# Designing an antibody Fv against a Caulobacter DUF6883 domain-containing protein

Target sequence: MKLPGGESVQIDPRKLVDYALSPTHPVGKHKARLFASRLGLTQADAPALEAALRIAAASQDATLIKSDAWGQRWQIDFMFQFGALSAMITSGWIVPADGSAVRLTSVFIARDPG

Starting Fv (heavy chain H: and light chain L:, each numbered sequentially): VH: QVQLQQSGAELMNPGASVKISCKSTGYILLDYYTEWVKQRPGHGLEWMGEILYQIGIINHNEKFKGKAIFTADASSNTAYMELSSLTSEDSAVYYCARDDPEIGSSVAYWGQGTLVTVSA VL: DVLMTQTPLSLPVSLGDQASISCRSSQTLLDMDDNNILEWYLQKPGQSPKLLIYKASNRFSGVPDRVSGSGSGTDFTLKISRVEAEDLGVYYCFQAVEYPPTFGGGTKLEIK

The two are predicted to dock like this:
Amino acid sequence: MKLPGGESVQIDPRKLVDYALSPTHPVGKHKARLFASRLGLTQADAPALEAALRIAAASQDATLIKSDAWGQRWQIDFMFQFGALSAMITSGWIVPADGSAVRLTSVFIARDPG
Amino acid sequence: QVQLQQSGAELMNPGASVKISCKSTGYILLDYYTEWVKQRPGHGLEWMGEILYQIGIINHNEKFKGKAIFTADASSNTAYMELSSLTSEDSAVYYCARDDPEIGSSVAYWGQGTLVTVSA
Amino acid sequence: DVLMTQTPLSLPVSLGDQASISCRSSQTLLDMDDNNILEWYLQKPGQSPKLLIYKASNRFSGVPDRVSGSGSGTDFTLKISRVEAEDLGVYYCFQAVEYPPTFGGGTKLEIK
Repeated sequence: MKLPGGESVQIDPRKLVDYALSPTHPVGKHKARLFASRLGLTQADAPALEAALRIAAASQDATLIKSDAWGQRWQIDFMFQFGALSAMITSGWIVPADGSAVRLTSVFIARDPG
Repeated sequence: QVQLQQSGAELMNPGASVKISCKSTGYILLDYYTEWVKQRPGHGLEWMGEILYQIGIINHNEKFKGKAIFTADASSNTAYMELSSLTSEDSAVYYCARDDPEIGSSVAYWGQGTLVTVSA
Repeated sequence: DVLMTQTPLSLPVSLGDQASISCRSSQTLLDMDDNNILEWYLQKPGQSPKLLIYKASNRFSGVPDRVSGSGSGTDFTLKISRVEAEDLGVYYCFQAVEYPPTFGGGTKLEIK
């Protein structure tokens, strides 16, 4: 299955620069450390991650996680290569019930399956 | 296996400085936040601050800015906290801890604690 | 700073009892991913704190399933279904949704 509306998504750049890639955000620092260690990817590289997320949203298979009053929540896992390093990325998306644009809800280095 | 071994108890005079060590085994210290926590008898736990040395990040609780200095030494895999201008309010057990980025916990693994006693 | 209020301050029990500890925060602990950034720790006498629960309800490795966490937003609960001697000590809740991260004042679980 593909993410409905995935060809035209919204990505708030603050979710990348000020959160998922931020080593000084109290919660986001945990994500940022893994991006740095697994990919060498830092805040300055946010545009590269954003570009990869837009491609993944438009082209990768997506999994519907849940539906509720706010809309549908979807997950896309994709392999991201940055320079010589690669890692699996997990991204969360919302397809809003009100018909507004699909937007990124979360992004992080995929957790080891065990 | 993750272990944090702290230096031994210290008996200090008022106005002195003390440096507490936190030696890490089972992981590379530079790749993780090292957290510092204060516990005074009867006062619970207070987060003091953290260091991620590899990329030069230090975050303080404003309450301890100027009191505590955090450093690390890659060659010995050891983090340090230095407390200055000691008063009786600094008498406490001090812990180092390590984060767990996979679960998003700041203080997932703890050292055994270092008792600092500042004489009256 | 986010204020973390625990009740009760002391919880006397008999072995085998159920125990319930409350933690209330002065503001929501939801992060941008809709996770509640609330942790529970146990400090046994003479030991350092040990992580029990992260993100409000997830048990850390090695924590028995009789220990559970629940709650959302500002109100959180730790429950122990059958208290054993190894459960005795002081329980702390902890938020890391905002700097500085803060602990609750503690709840002492002790024998009647």

Every structure and binding outcome here is computed, and none has been measured.

## Step 1: H:Ser106→Asp

What happens when H:Ser106→Asp puts a negative charge in CDR-H3?

The Fv is predicted to bind more tightly. Serine only grazes the target's Lys29 and His30 (target residues carry no prefix), whereas aspartate forms a salt bridge with the lysine and a hydrogen bond with the histidine. This pairing apparently outweighs losses elsewhere, including the salt bridge from H:Glu35 to Lys29. The mutation is carried forward.

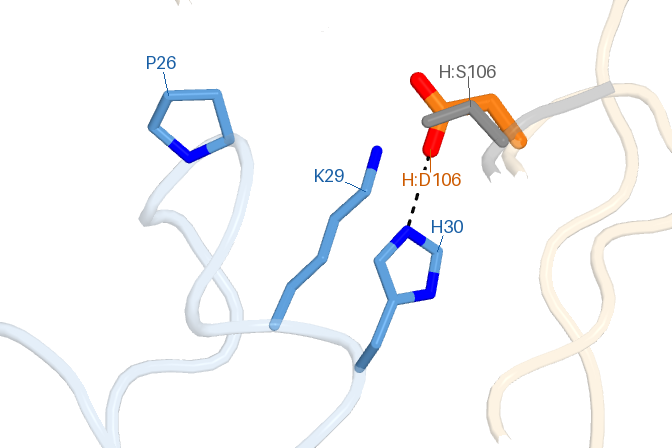
H:Ser106→Asp beside Pro26, Lys29 and His30, with the old side chain gray, the new one orange and target residues blue. Only one of the repeated predictions is pictured each time, with dashes for its possible hydrogen bonds; some don't hold up in repeat predictions, and the text doesn't count them.

## Step 2: H:Leu52→Phe / L:Asp33→Ile / L:Tyr99→Leu

How does the best design so far respond to these hydrophobic replacements in CDR-H2, CDR-L1 and CDR-L3?

Predicted binding is far weaker, and the complex cannot be modelled reliably. Before the change, L:Asp33 hydrogen-bonds to Tyr19 and pairs with Lys31, while L:Tyr99 hydrogen-bonds to Lys29. Isoleucine and leucine side chains can make none of these bonds. That is a plausible cause, though H:Leu52, which only skims Arg33, changes too.

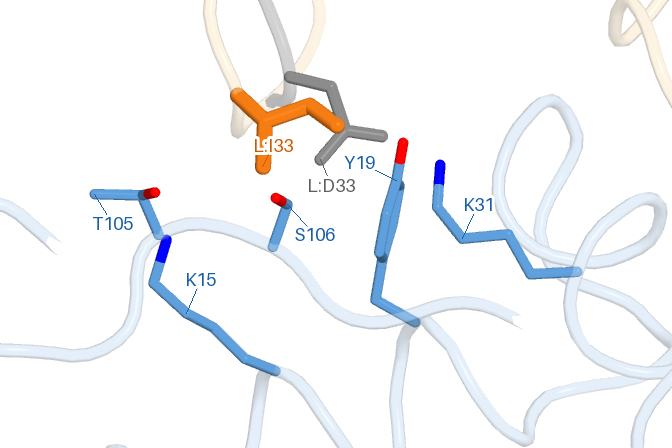
L:Asp33→Ile with the target's Lys15, Tyr19, Lys31 and Ser106.

## Step 3: H:Asp31→Gly / L:Asp31→Trp / L:Val97→Asn

What follows from replacing an aspartate in each CDR1, along with a valine in CDR-L3?

The combination is predicted to destabilize the complex severely, leaving no trustworthy structure. Glycine cannot keep the salt bridge from H:Asp31 to Arg33, and tryptophan may be too bulky where L:Asp31 rests against Val27. L:Val97 has little contact to lose, but the individual effects cannot be separated.

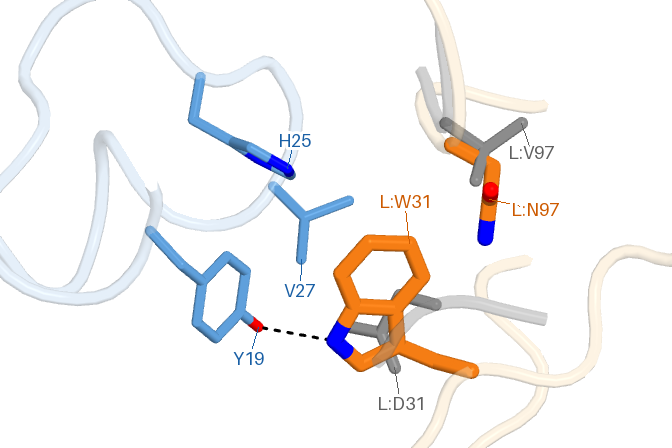
L:Asp31→Trp / L:Val97→Asn near the target's Tyr19, His25 and Val27.

## Step 4: H:Tyr32→Trp / H:Ser105→His / L:Lys55→Arg

What do larger side chains do in CDR-H1, CDR-H3 and CDR-L2?

They are predicted to diminish binding. H:Trp32 and H:His105 reach Arg33 and His30 no better than their predecessors, and L:Arg55 still holds a positive charge near Arg111. Meanwhile H:Pro101 loses its packing against Arg33 and Leu34, so the added bulk may be unsettling CDR-H3.

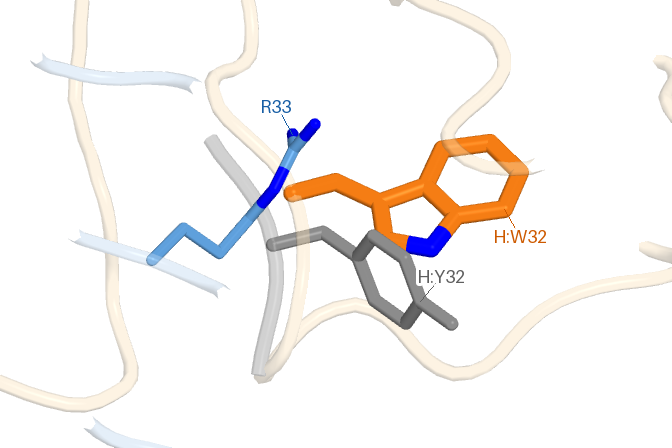
H:Tyr32→Trp beside the target's Arg33.

## Step 5: H:Ile55→Val

Does trimming a methyl group from this CDR-H2 residue matter?

Predicted binding is essentially unchanged. Isoleucine lies against Pro23 in a target loop, and the shorter valine makes no lasting contact. That touch seems to contribute little. The best design so far keeps its isoleucine.

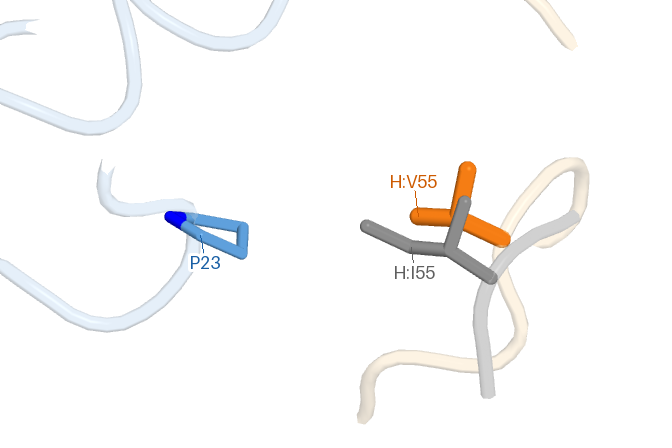
H:Ile55→Val beside the target's Pro23.

## Step 6: L:Glu98→Tyr

What comes of exchanging an acid for an aromatic ring in CDR-L3?

The Fv is predicted to bind about as tightly as before. Both side chains merely brush Pro26, and elsewhere small packing gains come with small losses. Neither charge nor ring appears to find a partner here, and the mutation is not kept.

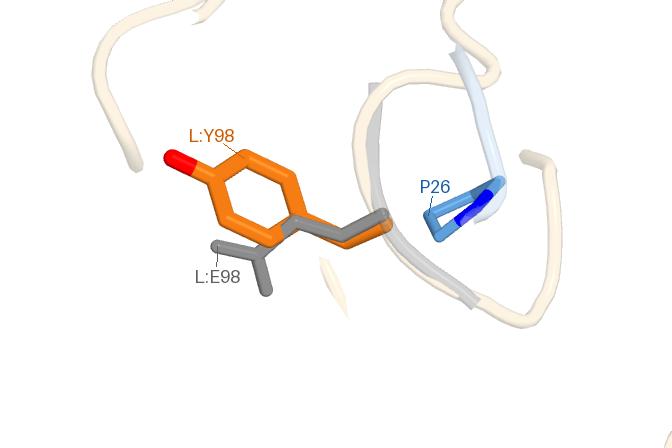
L:Glu98→Tyr beside the target's Pro26.

## Step 7: H:Asp106→Tyr

How does tyrosine compare with the aspartate introduced in step 1?

With tyrosine, the Fv is predicted to bind more weakly. The ring packs against Pro26, Lys29 and His30, and the residue hydrogen-bonds to the Pro26 backbone. However, its salt bridge to Lys29 and hydrogen bond to His30 are gone, as is the bond from L:Tyr99 to Lys29. Although H:Glu35 pairs with that lysine again, position 106 seems better served by charge than by surface area. Aspartate stays.

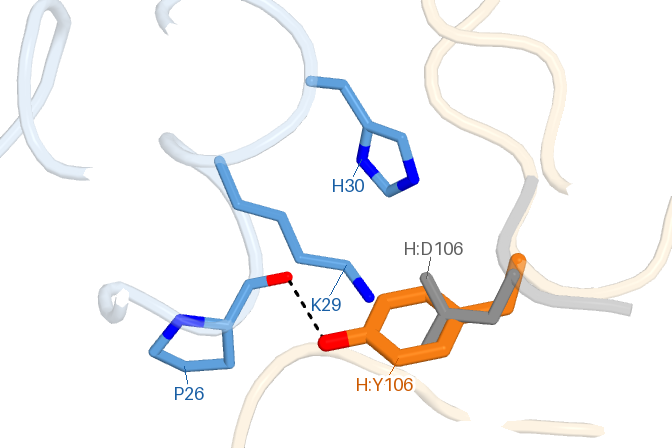
H:Asp106→Tyr among the target's Pro26, Lys29 and His30.

## Step 8: H:Ile55→Val / H:Gly104→Leu / L:Ile37→Met

What is the effect of reshaping nonpolar residues in CDR-H2, CDR-H3 and CDR-L1?

Predicted binding stays about level. H:Leu104 settles against His30 and Lys31, where glycine offered almost nothing. In exchange, H:Val55 lets go of Pro23 and L:Met37 loosens the contact with Val27. Gains and losses may cancel, and none of these mutations is adopted at this step.

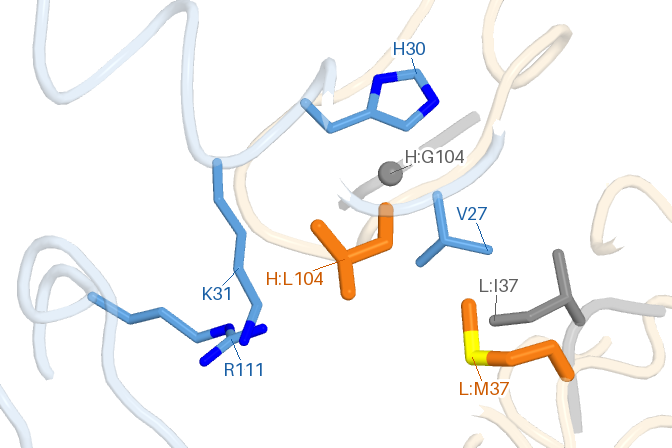
H:Gly104→Leu / L:Ile37→Met with the target's Val27, His30, Lys31 and Arg111.

## Step 9: L:Asp31→Ala / L:Asp33→Pro / L:Tyr99→Phe

How does the design fare with nonpolar residues at these CDR-L1 and CDR-L3 positions?

Predicted binding is sharply reduced, and no dependable binding mode emerges. Phenylalanine keeps the ring of L:Tyr99 but lacks the hydroxyl that bonds to Lys29. Proline removes the carboxylate serving Tyr19 and Lys31 and may also bend the loop, while alanine offers less to Val27. Any of these could contribute.

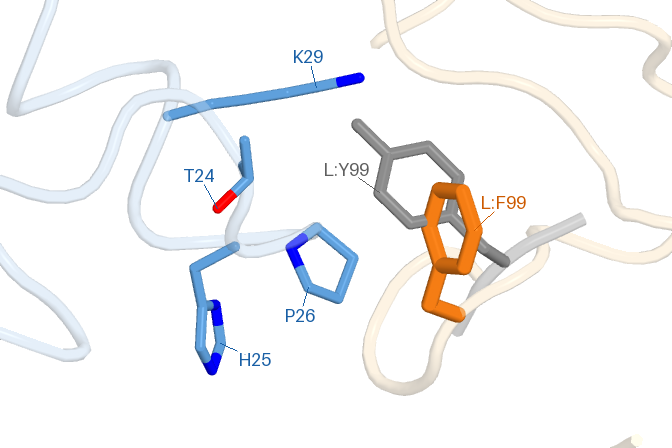
L:Tyr99→Phe near the target's Thr24, His25, Pro26 and Lys29.

## Step 10: H:Tyr33→Gly / H:Asp106→Tyr / L:Ala96→Val

What if tyrosine enters CDR-H3 as another leaves CDR-H1, and a CDR-L3 alanine grows?

The resulting Fv is predicted to bind more weakly. H:Gly33 gives up a hydrogen bond to the Pro23 backbone and packing on Lys29, while L:Val96 stays peripheral. H:Tyr106 now hydrogen-bonds to Lys29 but cannot supply a salt bridge. The result agrees with step 7, although the accompanying mutations may share responsibility.

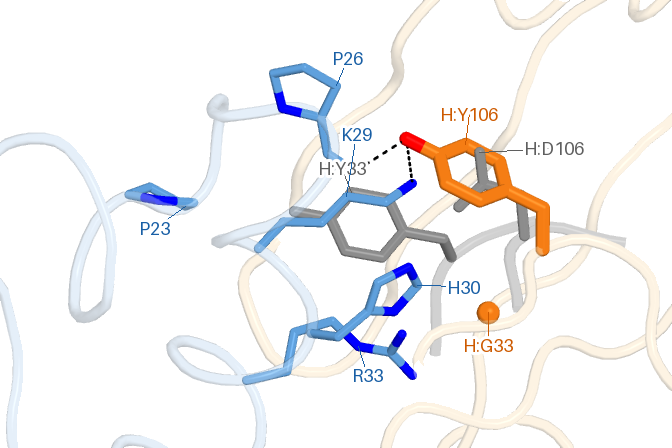
H:Asp106→Tyr / H:Tyr33→Gly with the target's Pro23, Pro26, Lys29, His30 and Arg33.

## Step 11: L:Asp33→Leu

What does this CDR-L1 mutation do on its own?

It is predicted to diminish binding drastically, and the Fv can no longer be placed with confidence. Leucine is roughly the shape of aspartate but can neither hydrogen-bond to Tyr19 nor balance the charge of Lys31. Because nothing else changes, this step points directly to L:Asp33 as an anchor. Its loss could by itself account for steps 2 and 9.

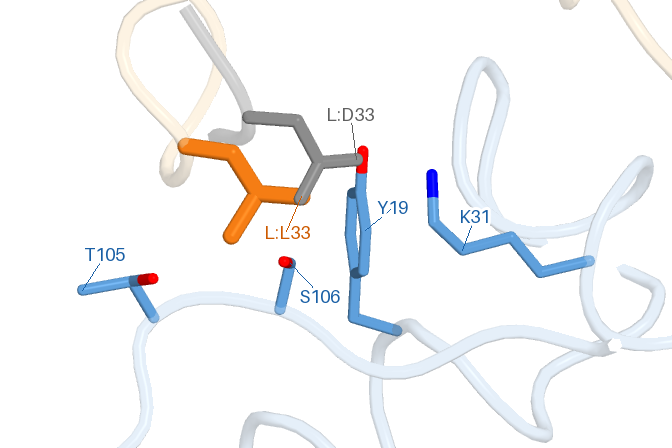
L:Asp33→Leu with the target's Tyr19, Lys31, Thr105 and Ser106.

## Step 12: H:Tyr33→Asn / H:Gly104→Leu / L:Met32→Phe

What results from a smaller residue in CDR-H1, a leucine in CDR-H3 and a ring in CDR-L1?

Predicted binding is greatly improved. L:Phe32 keeps methionine's packing on Lys15 and Tyr19, extends it to Arg14 and adds a backbone hydrogen bond to Lys15. A flat ring suits both a tyrosine and the long aliphatic stems of basic side chains. H:Leu104 rests on Val27 and His30.

H:Asn33 gives up tyrosine's contacts, but H:Leu52 now reaches Lys29 and H:Gln54 reaches Arg33. No mutation can take sole credit, especially as H:Leu104 also appeared in the neutral step 8. Together they make the new best design so far.

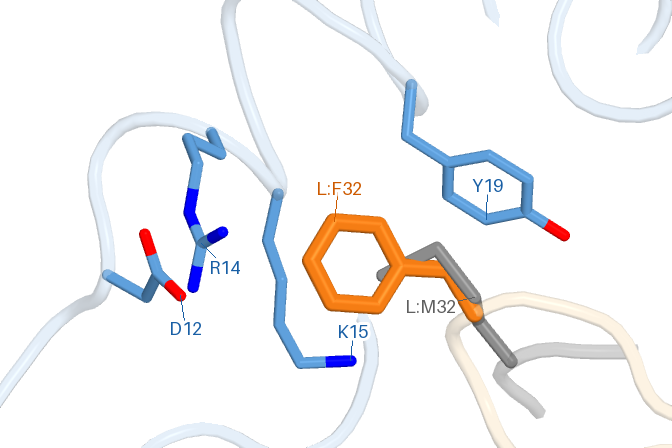
L:Met32→Phe with the target's Asp12, Arg14, Lys15 and Tyr19.

## Step 13: H:Pro101→Thr / L:Asp31→Leu / L:Asp33→Thr

How does this new design respond when the aspartates flanking L:Phe32 change, along with a CDR-H3 proline?

It is predicted to bind much more weakly. L:Asp33 now bridges to both Lys15 and Lys31, whereas threonine only grazes Thr105. L:Leu31 still packs but loses the hydrogen bond to Tyr19, and H:Thr101 trades Leu34 for Arg33. L:Phe32 also loses Arg14 and its backbone bond, suggesting that its acidic neighbours help position it.

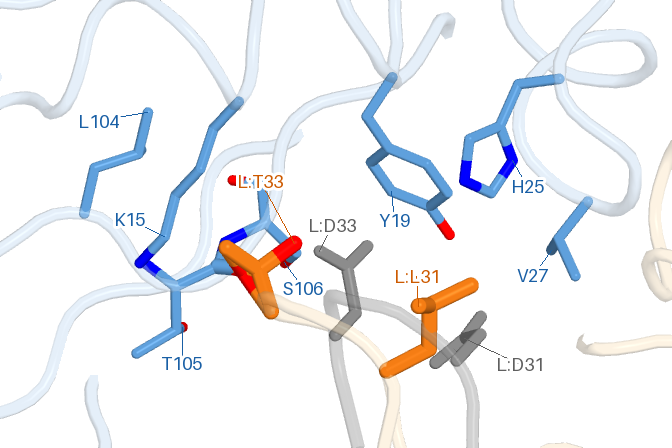
L:Asp33→Thr / L:Asp31→Leu with the target's Lys15, Tyr19, His25, Val27 and Thr105.

## Step 14: H:Ile55→Tyr / H:Asp106→Tyr / L:Asp33→Arg

What happens with tyrosines in CDR-H2 and CDR-H3 and a charge reversal in CDR-L1?

The set is predicted to destabilize the complex greatly, and no credible arrangement is found. Arginine would bring a positive charge to where L:Asp33 pairs with Lys15 and Lys31, so repulsion is likely. H:Tyr106 repeats the unfavorable mutation of step 7. The effect of H:Tyr55, in place of the isoleucine on Pro23, cannot be read separately.

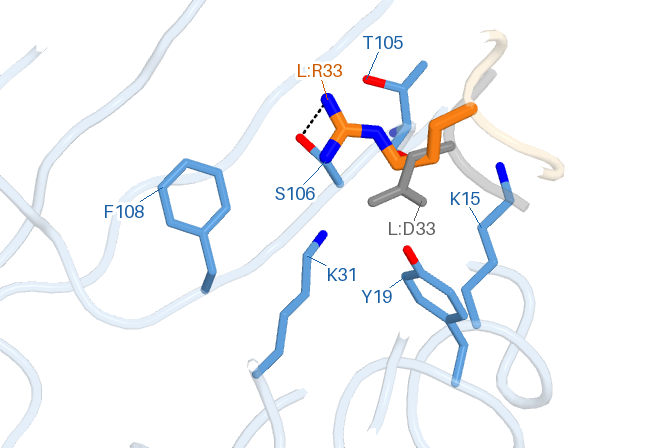
L:Asp33→Arg with the target's Lys15, Tyr19, Lys31 and Phe108.

## Step 15: H:Leu30→Met / L:Phe32→Trp / L:Tyr99→Leu

What comes of a larger ring in CDR-L1, a leucine in CDR-L3 and a methionine in CDR-H1?

Predicted binding is weaker. L:Trp32 reproduces phenylalanine's contacts, and H:Met30, like leucine, stays clear of the target. The clearest loss is at L:Leu99, which neither packs on Pro26 nor hydrogen-bonds to Lys29. That makes it the likeliest cause, though packing around Val27 also slips.

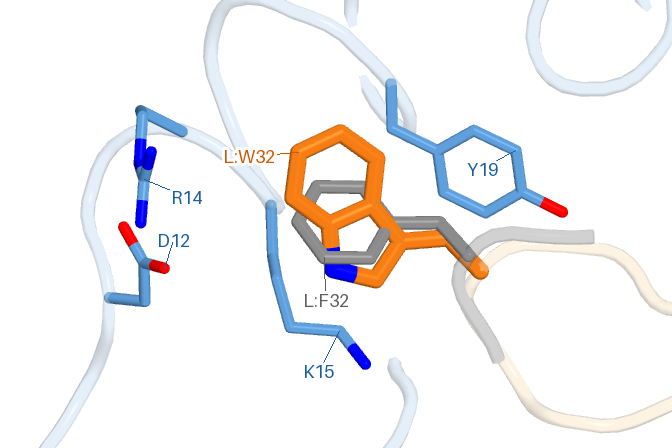
L:Phe32→Trp with the target's Asp12, Arg14, Lys15 and Tyr19.

## Step 16: H:Ile57→Lys / L:Ala96→Gly / L:Val97→Ile

What is the effect of a lysine in CDR-H2 together with adjacent changes in CDR-L3?

These mutations are predicted to boost binding. Before and after, the heavy-chain position only skims Thr24, and the light-chain pair lies at the fringe of Pro26 and Val27. The contacts therefore do not explain the gain; a change in loop shape or flexibility is one possibility. The whole set is carried forward.

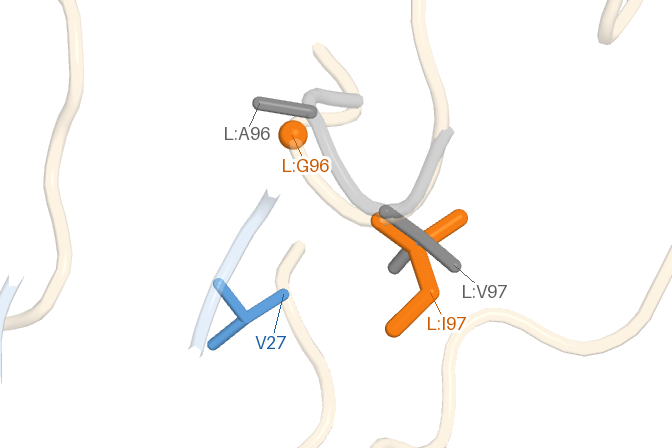
L:Ala96→Gly / L:Val97→Ile near the target's Val27.

## Step 17: H:Asp31→Tyr / H:Ile55→Ser / L:Phe32→Met

What happens when methionine returns to CDR-L1 alongside changes in CDR-H1 and CDR-H2?

Predicted binding is reduced. L:Met32 retains the contacts with Lys15 and Tyr19 but no longer covers Arg14, and H:Ser55 largely withdraws from Pro23. A new backbone hydrogen bond between H:Tyr31 and Arg33 apparently does not compensate. Since losing Pro23 mattered little in step 5, the missing ring is a reasonable, though unproven, explanation.

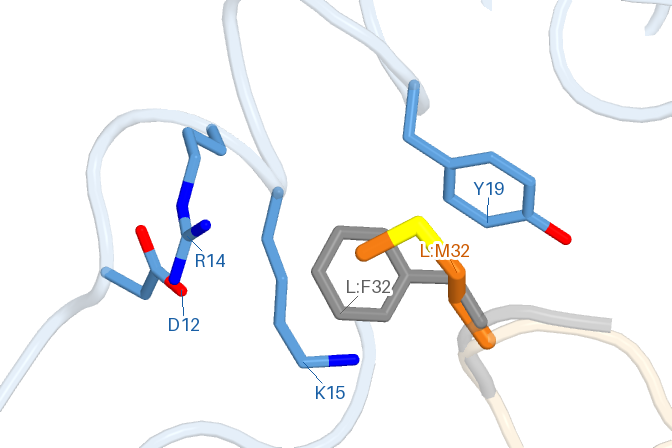
L:Phe32→Met with the target's Asp12, Arg14, Lys15 and Tyr19.

## The best design

The design from step 16 is the best overall. It combines the mutations of steps 1, 12 and 16, has a confidently modelled interface and is predicted to bind far more tightly than the starting Fv.

Final sequence: VH: QVQLQQSGAELMNPGASVKISCKSTGYILLDYNTEWVKQRPGHGLEWMGEILYQIGKINHNEKFKGKAIFTADASSNTAYMELSSLTSEDSAVYYCARDDPEILSDVAYWGQGTLVTVSA VL: DVLMTQTPLSLPVSLGDQASISCRSSQTLLDFDDNNILEWYLQKPGQSPKLLIYKASNRFSGVPDRVSGSGSGTDFTLKISRVEAEDLGVYYCFQGIEYPPTFGGGTKLEIK

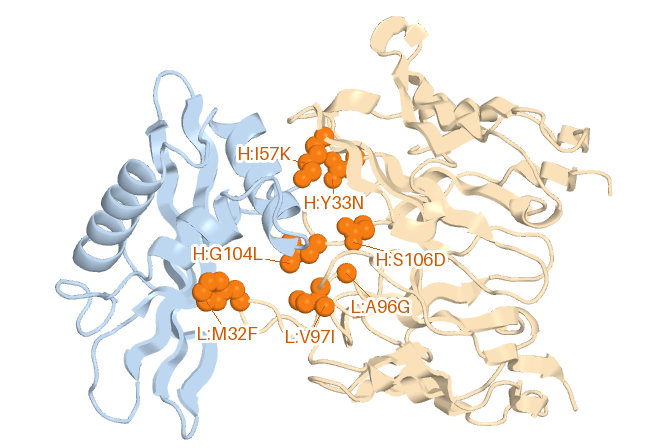
The whole final complex, with the target pale blue, the binder pale orange and side chains that differ from the start shown as orange spheres.

## What this target wants

The predictions favor acidic side chains placed against the target's largely helical, positively charged face. The best supported, each by a single mutation, are L:Asp33, which pairs with Lys15 and Lys31, and H:Asp106, which engages Lys29 and His30. In the final model, H:Glu50 also pairs with Lys29, H:Asp99 with Arg33, and H:Glu102 with Arg38 and Arg111, though these positions go untested.

Around the charges, the predictions favor an aromatic ring at L:32 over Arg14, Lys15 and Tyr19, and a leucine at H:104 against Val27, His30 and Lys31. They also favor keeping the hydrogen bonds from L:Asp31 to Tyr19 and from L:Tyr99 to Lys29. This evidence comes from combined mutations and is less certain.

Above all, the predictions argue against replacing L:Asp33 with a neutral or positive residue, or trading the charge of H:Asp106 for aromatic bulk. Larger side chains that find no new partner bring no predicted benefit, while the lone changes at H:55 and L:98 make little difference.